Mutating a nanobody against ribosomal protein uS17

The target was bacterial small ribosomal subunit protein uS17: MKTFIGTVKSAKMDKTVVVEVVTFRQHPLYLKRYKFTKRFLAHDPLGAKEGDKVQIKESRPISRRKHWQISQIIN

The starting binder was a nanobody (VHH), numbered here sequentially along its chain: DVQLQESGGGSVQAGGSLTLSCTASGLGYSIDSIGWYRQAPGKERELIATIDLFGDKFYKDSVQGRFIITRDNTGDNTKSTVTLQMNRLKPEDTAVYYCNTRDLFTDEETWGQGTRVTVSS

Structure prediction before any mutation:
């Protein structure tokens, strides 16, 4: 099971949050690091708020687009 | 604190293979992309491969097609193991190989102690 640490970007839906996960990549042409971001739709049984640092865990699909779940709020 | 441990260095004949490993550990998931660098005698340290948090890979042209970087995040939220499979080794691959990571939140770099690879003609 994959896990990531990210930031809650949106918490407007009932028990569902958008979590943004950031990494740095090496640009193949310029050889500079750049920021790369993915957003995940996660089930939120813990009540995380926008701006919270959270751990998300890959899970069985809770809905068609929701395959992630908050496992811990880290702050 | 992030801690790095490298292994797998050694001596091989040209055309041979070696597998290097780098185990990165720290509190939480502050560990971001992991890179392999090398420094040959009398030369500057050079970046040769990276793998990011999502598995995206970069290779320097001189190793493209010969080296394979992989990352394993299974089981333990505090550990990540990155492997560099080096195939069709050439004498010019002789160097001390270092793994490096950058903390996602502090932007601080951490380096391993290095592992020596010697490729004989």
């Amino acid at each position: 099971m994959k896990t990531f640490i990210g930031t809650v970007k949106s918490a407007k839906m009932d028990k569902t949050v958008v979590v943004e996960v950031v990494t740095f990549r090496q640009h193949p042409l310029y050889l500079k690091r750049y920021k790369f971001t993915k957003r995940f739709l996660a089930h939120d049984p813990l009540g995380a708020k926008e701006g919270d640092k959270v751990q998300i865990k890959e899970s069985r699909p809770i809905s068609r687009r929701k395959h992630w779940q908050i496992s811990q709020i880290i702050n | 604190d992030v801690q790095l441990q490298e292994s797998g260095g050694g001596s091989v004949q040209a055309g041979g293979s070696l597998t290097l490993s780098c185990t990165a550990s720290g509190l939480g998931y502050s560990i971001d992309s992991i890179g392999w660098y090398r420094q040959a005698p009398g030369k500057e340290r050079e970046l040769i491969a990276t793998i990011d948090l999502f598995g995206d890979k970069f290779y320097k042209d001189s190793v493209q097609g010969r080296f394979i970087i992989t990352r394993d995040n299974t089981g333990d939220n505090t550990k990540s193991t990155v492997t560099l499979q080096m195939n069709r080794l050439k004498p010019e691959d002789t160097a001390v190989y270092y793994c490096n990571t950058r903390d996602l939140f502090t932007d601080e770099e951490t380096w391993g102690q290095g592992t020596r690879v010697t490729v004989s003609s």

The site lay mainly on the target's strands, around Val21 to Pro28. It offered nonpolar side chains such as Phe4, Phe36 and Phe40, hydrogen-bonding groups at Thr23 and Phe24, and positive charges at Arg25 and Arg33. All structures and outcomes here were computed, and none was verified by experiment. Every mutation was in the nanobody, and each variant was built from, and compared with, the best design so far.

Variant 1 combined p.Thr50Leu, p.Asp52Val and p.Phe54Tyr in CDR2. Thr50 had grazed target Gln26, Asp52 had formed a salt bridge with Arg25, and Phe54 had rested against Phe4, Val21, Thr23, Phe36, Lys38 and Phe40. The way I read the prediction, this was a large loss for binding. No reliable complex emerged. Losing the charge pair or pushing a hydroxyl into mostly nonpolar surroundings could each have contributed.

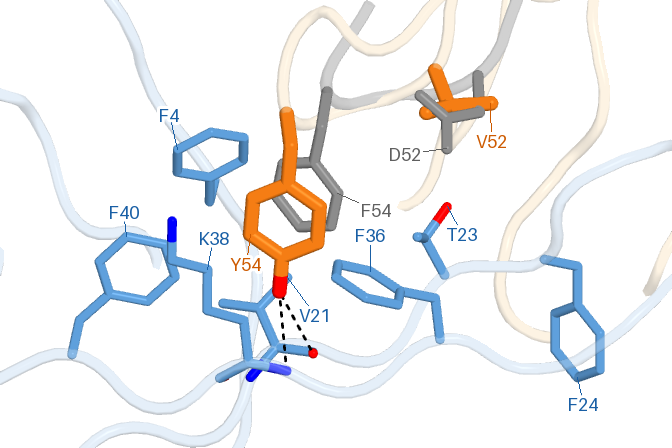
p.Phe54Tyr and p.Asp52Val near target Phe4, Thr23 and Phe40, with old side chains gray, new ones orange and target residues blue. Here and below, any dashes link polar atoms that lie close in one sampled model; the description keeps to bonds found in a majority of the models.

Variant 2 carried p.Phe54Val alone, replacing the ring that lay among the target's Phe4, Phe36 and Phe40. The model said this greatly weakened the interface. It found no dependable placement, probably because valine, although hydrophobic, was too short to cover the same surface.

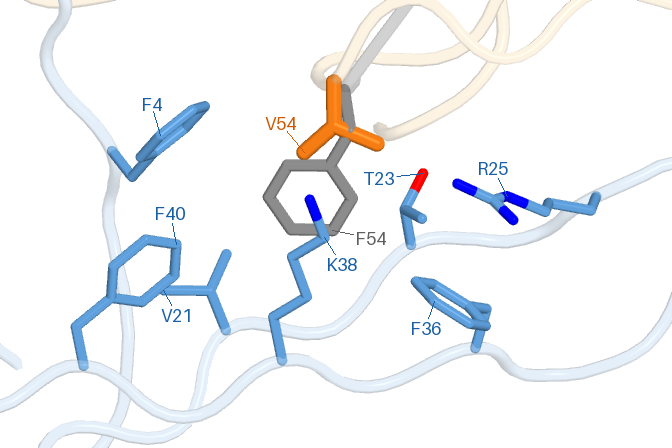
p.Phe54Val overlaid on the earlier pose, with target Phe4, Phe36 and Phe40.

Variant 3 joined p.Gly28Thr in CDR1 with p.Asn100Phe and p.Leu104Val in CDR3. Gly28 had brushed target Ile5, Asn100 had lacked a lasting contact, and Leu104 had leaned on Val22. When these mutations were modeled, the complex was severely destabilized. Its arrangement became uncertain, and the modest original contacts did not explain so large an effect.

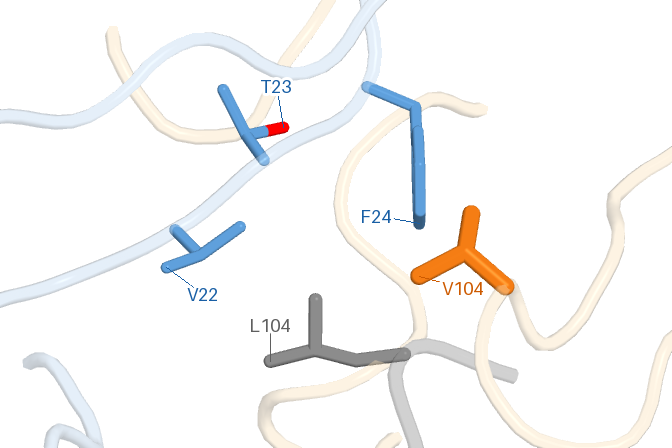
p.Leu104Val overlaid on the earlier pose, with target Val22, Thr23 and Phe24.

Variant 4 paired p.Leu53Ile in CDR2 with p.Arg102Trp in CDR3. Leu53 had touched target Phe4 and Thr23, hydrogen-bonding to the latter through its backbone, while Arg102 had sat near the like-charged Arg33. The pair rendered the nanobody more potent at binding in the prediction, and both were carried forward. Ile53 kept the packing without the hydrogen bond, and Trp102 lay against target Phe24 and Arg33. Exchanging charge repulsion for aromatic contact plausibly helped, though neither mutation was tested alone.

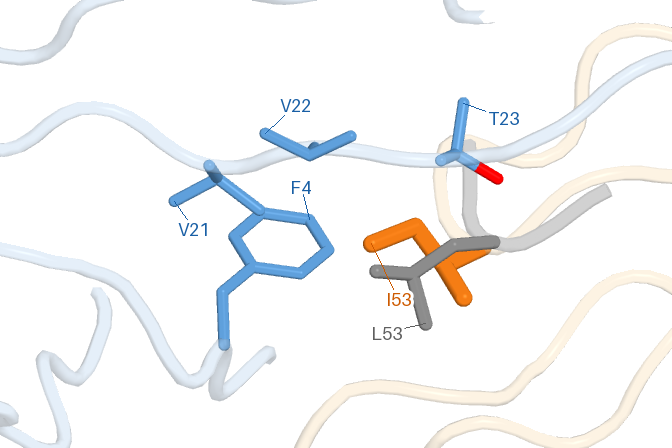
p.Leu53Ile beside target Phe4, Val21 and Thr23.

Variant 5 introduced p.Ser33Gly in CDR1 with p.Ile53Leu and p.Tyr59Gln in CDR2. Ser33 had hydrogen-bonded to target Thr23 and the Phe24 backbone, Ile53 had touched Phe4 and Thr23, and Tyr59 had skimmed Pro28. With the best design so far as the baseline, these sharply lowered predicted affinity. No convincing pose remained. Glycine may have left a gap or loosened CDR1, but its share was unknown.

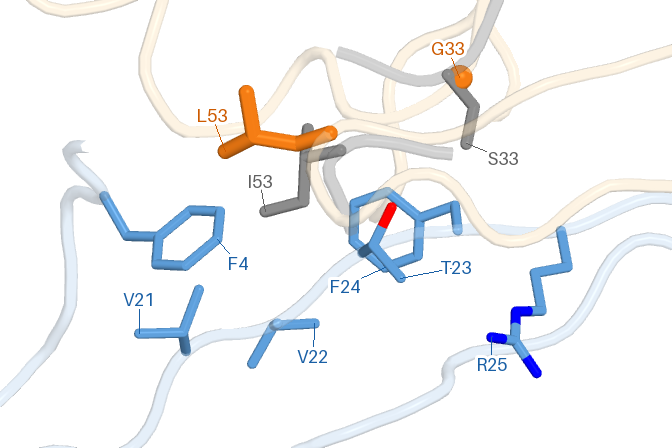
p.Ile53Leu and p.Ser33Gly overlaid on the earlier pose, with target Phe4, Thr23 and Phe24.

Variant 6 brought together p.Asp32Leu and p.Ser33Lys in CDR1 and p.Leu104Trp in CDR3. Asp32 and Ser33 had both hydrogen-bonded to target Thr23, and Leu104 had by now settled against Phe24. As I saw the computed result, this was a heavy loss for binding. The nanobody could not be placed with confidence. Leucine's side chain offered no hydrogen bond, and lysine probably put positive charge near the target's Arg25 and Arg33.

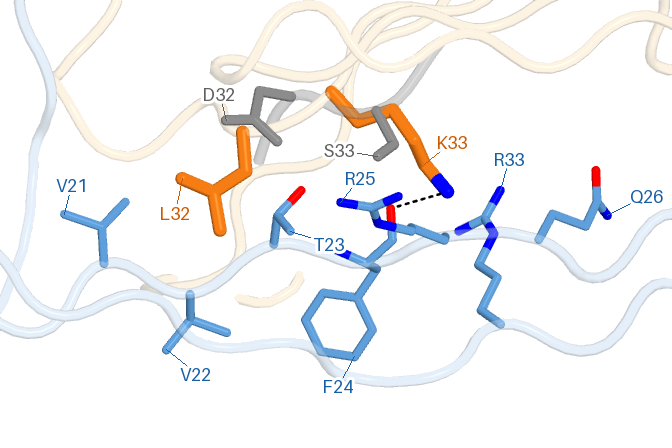
p.Ser33Lys and p.Asp32Leu near target Thr23, Arg25 and Arg33.

Variant 7 comprised p.Ser33Asp, p.Phe54Ile and p.Phe58Leu. Ser33 had bonded to target Thr23 and Phe24, Phe54 had filled the patch around Phe4 and Phe40, and Phe58, also in CDR2, had touched Arg25 and Pro28. According to the model, the interface became far weaker. No trustworthy complex formed, consistent with the failure of valine, another branched side chain, at position 54.

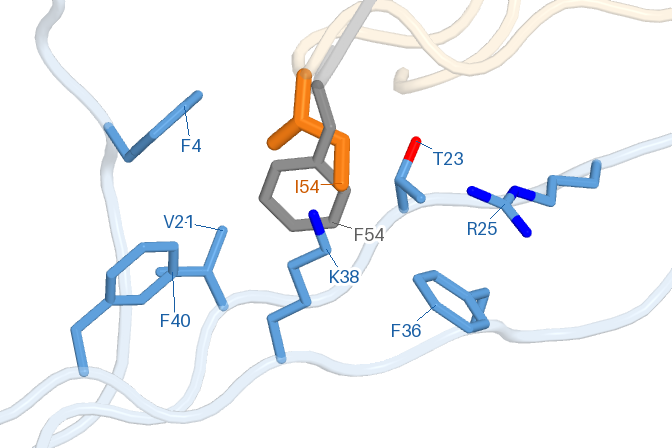
p.Phe54Ile overlaid on the earlier pose, with target Phe4, Phe36 and Phe40.

Variant 8 coupled p.Phe54Tyr with p.Asp56Leu in CDR2. Phe54 had occupied the target's aromatic patch, and Asp56 had made a salt bridge with Arg25. Once both were modeled, the complex was strongly destabilized. Its geometry was unresolved. Tyrosine's hydroxyl may have crowded the patch, or leucine may have deprived Arg25 of a polar partner.

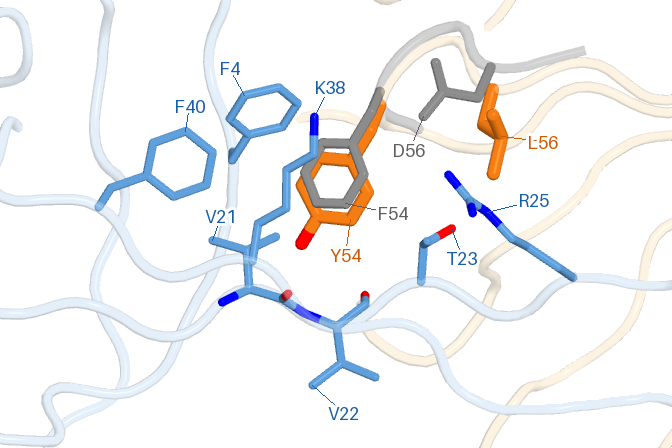
p.Phe54Tyr and p.Asp56Leu overlaid on the earlier pose, with target Phe4, Arg25 and Phe40.

Variant 9 restored two starting residues through p.Ile53Leu and p.Trp102Arg, and added p.Phe58Tyr. Ile53 had contacted target Phe4 and Thr23, Trp102 had covered Phe24 and Arg33, and Phe58 had met Arg25 and Pro28. The set left the nanobody predicted to bind less potently. Leu53 regained its backbone hydrogen bond and Tyr58 touched target Gln26 and Pro28, but Arg102 again faced Arg33. That repulsion was a likely, though not isolated, cause.

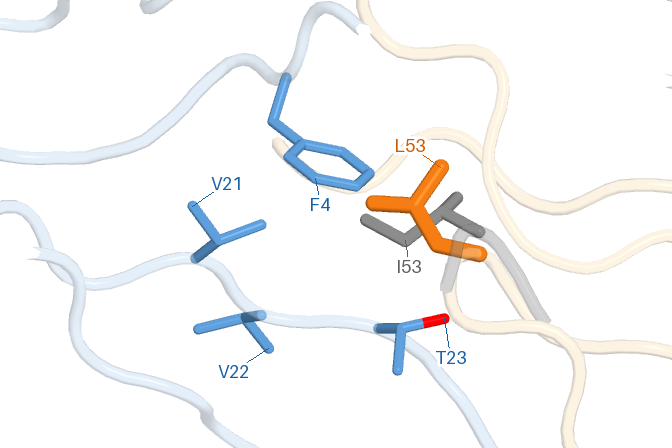
p.Ile53Leu beside target Phe4, Val22 and Thr23.

Variant 10 combined p.Asp52Ser in CDR2 with p.Leu104Trp and p.Asp107Trp in CDR3. Asp52 had paired with target Arg25, Leu104 had touched Phe24, and Asp107 had had no consistent partner. Against the best design so far, computed affinity fell steeply. No credible pose was found. Removing two acids may have reduced attraction to this basic surface, and the bulky rings may not have fitted.

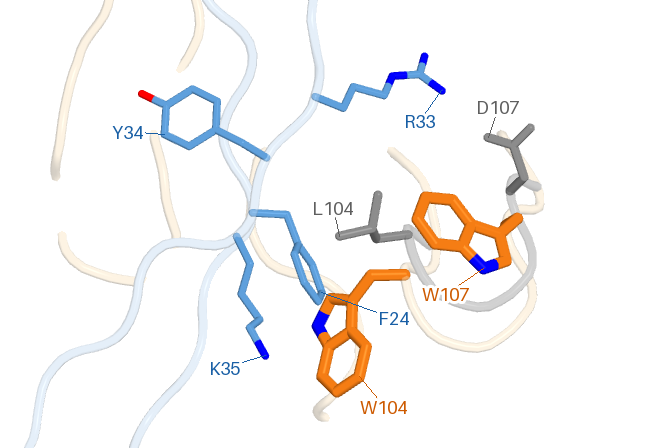
p.Leu104Trp and p.Asp107Trp overlaid on the earlier pose, with target Phe24, Arg33 and Lys35.

Variant 11 introduced p.Asp32Asn, p.Ser33Leu and p.Asp56Asn. Asp32 had hydrogen-bonded to target Thr23, Ser33 to Thr23 and the Phe24 backbone, and Asp56 had formed a salt bridge with Arg25. To my eye, the prediction showed a gain for binding, and all three were kept. Asn32 bonded to Thr23 and to the backbone of target Val22 and Phe24. Leu33 nestled against Phe24, Arg25 and Arg33, while Asn56 held Arg25 by a hydrogen bond. Because an amide both donates and accepts, Asn32 may have taken over the strand bonding while leucine added packing, although the contributions were not separated.

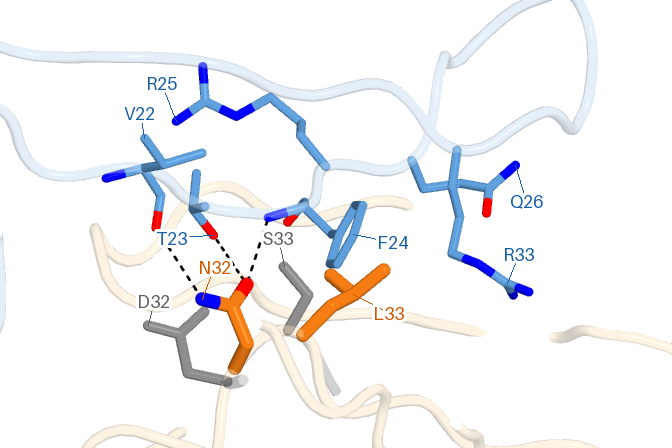
p.Asp32Asn and p.Ser33Leu along target Val22, Thr23, Phe24 and Arg25.

Variant 12 carried only p.Gly28Ala, at a CDR1 position that had made no persistent target contact. The model said it strengthened the interface, so it was retained. The new methyl group reached target Ile5, although the nanobody's Tyr37 and Glu109 lost polar links to target Arg33. A small hydrophobic contact, perhaps with a stiffer loop, apparently outweighed those losses.

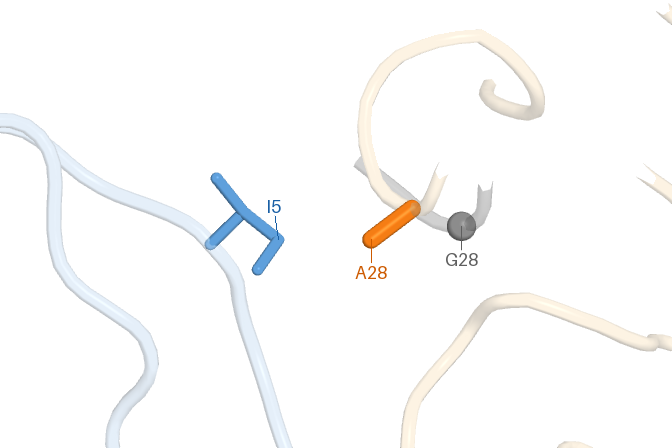
p.Gly28Ala next to target Ile5.

Variant 13 joined p.Asn32Gly, p.Asp52Gln and p.Phe54Ile. Asn32 had bonded along target Val22 to Phe24, Asp52 had paired with Arg25, and Phe54 had sat in the aromatic patch. When the trio was modeled, the complex lost much of its stability. No reliable arrangement survived, probably because hydrogen bonds, a charge pair and ring packing were removed together.

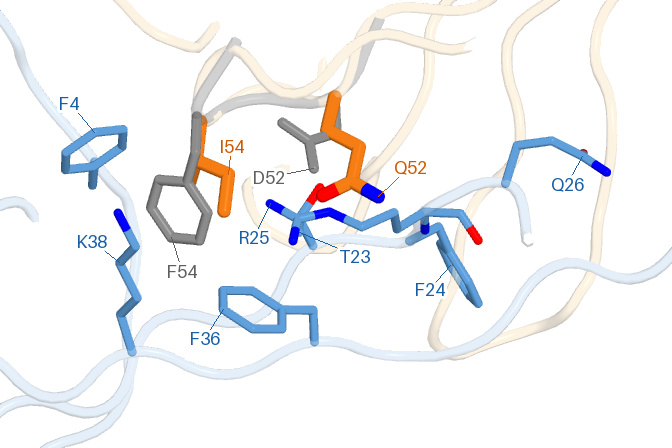
p.Phe54Ile and p.Asp52Gln overlaid on the earlier pose, with target Phe4, Arg25 and Phe36.

Variant 14 tested p.Asn32Phe alone, replacing the amide that had bonded to target Thr23 and the neighboring backbone. This rendered the nanobody far less potent at binding, as computed. Phe32 still touched target Val22 and Thr23 and bonded to Thr23 through its own backbone, but the links to the target backbone vanished. The nanobody's Ile53 and Asn56 also lost hydrogen bonds. Packing apparently could not replace the amide's polar contacts.

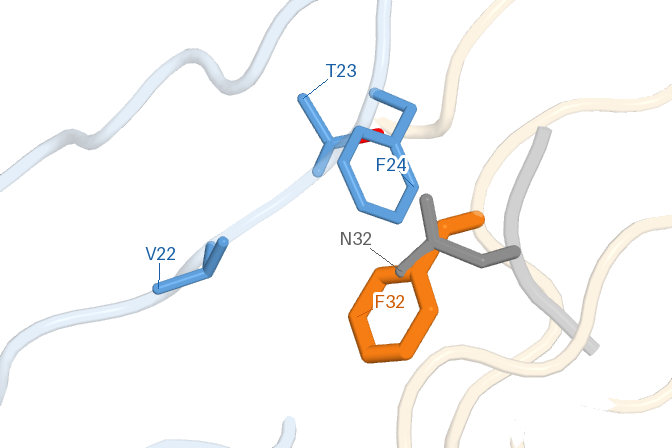
p.Asn32Phe beside target Val22, Thr23 and Phe24.

Variant 15 reverted two positions with p.Asn32Asp and p.Trp102Arg. Asn32 had bonded along the target strand, and Trp102 had lain on Phe24 and Arg33. Relative to the best design so far, the pair greatly lowered expected affinity. The pose became indeterminate, even though the starting design had contained both residues. Aspartate's inability to donate to backbone carbonyls and renewed repulsion from target Arg33 were both plausible causes.

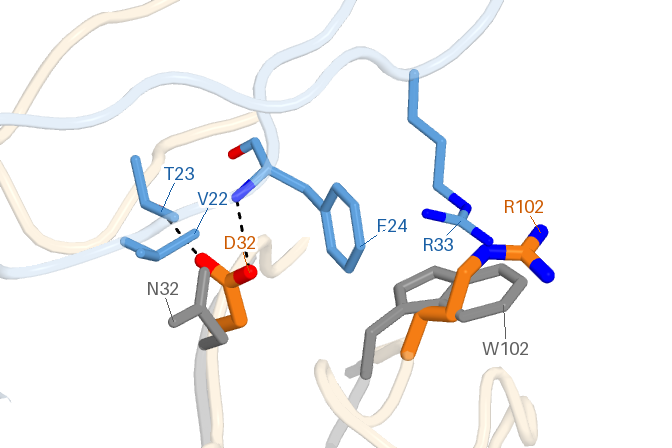
p.Asn32Asp and p.Trp102Arg near target Thr23, Phe24 and Arg33.

Variant 16 made the single mutation p.Phe54Asn, at the ring surrounded by target Phe4, Val21, Phe36 and Phe40. I read the modeled result as a major loss for binding. No confident placement was reached, presumably because a small polar amide matched neither the size nor the chemistry of this patch.

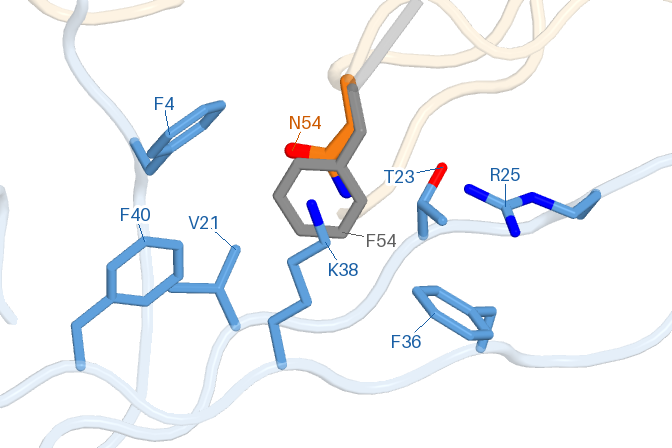
p.Phe54Asn overlaid on the earlier pose, with target Phe4, Val21, Phe36 and Phe40.

Variant 17 carried p.Phe58Met, at a CDR2 ring that had rested on target Gln26 and Pro28. The model said this weakened the interface. Met58 touched target Arg25 and His27 instead, while the nanobody's Ala28 left target Ile5 and Ile53 lost its backbone bond to Thr23. A flexible chain may have braced the binder less well than a flat ring.

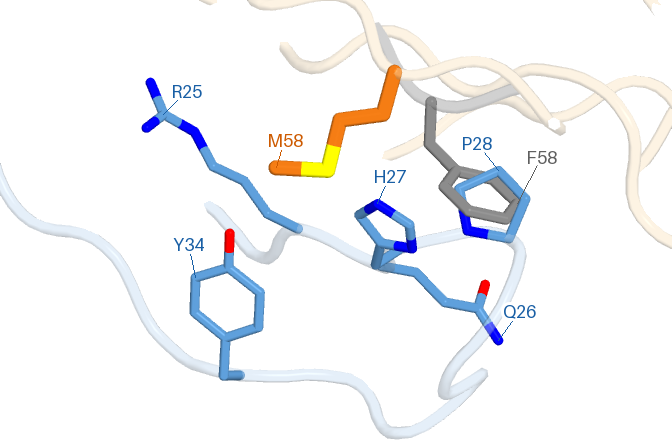
p.Phe58Met near target Arg25, Gln26, His27 and Pro28.

The best design overall was variant 12, carrying p.Gly28Ala, p.Asp32Asn, p.Ser33Leu, p.Leu53Ile, p.Asp56Asn and p.Arg102Trp. It was predicted to bind far better than the start, with moderate confidence in its interface.

Its sequence was: DVQLQESGGGSVQAGGSLTLSCTASGLAYSINLIGWYRQAPGKERELIATIDIFGNKFYKDSVQGRFIITRDNTGDNTKSTVTLQMNRLKPEDTAVYYCNTWDLFTDEETWGQGTRVTVSS

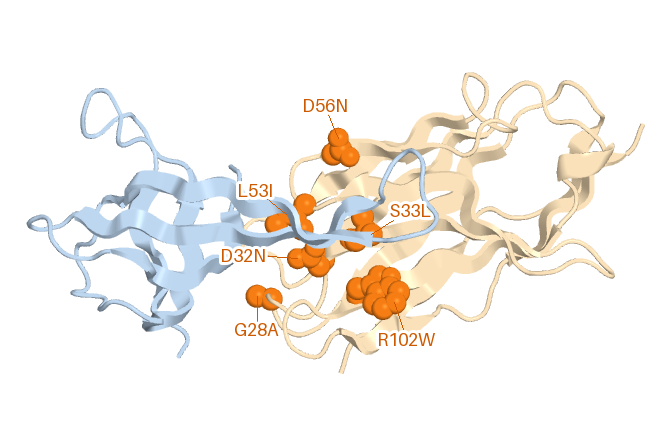
The whole final complex, with the target pale blue, the nanobody pale orange and side chains differing from the start as orange spheres.

For this target, the predictions favored a binder with phenylalanine at 54 in the target's aromatic patch and asparagine at 32 bonding along Val22 to Phe24. Single mutations supported both, as well as alanine at 28 against target Ile5 and a ring at 58 against Gln26 and Pro28. Evidence from combinations favored hydrophobic Leu33 and Trp102 over target Phe24 and Arg33, Ile53 against Phe4, and acidic Asp52 with polar Asn56 beside Arg25. The predictions argued against shrinking Phe54 or making it polar, and against trading the Asn32 amide for bulk. Less directly, they disfavored removing the Asp52 charge or placing positive side chains near the target's arginines.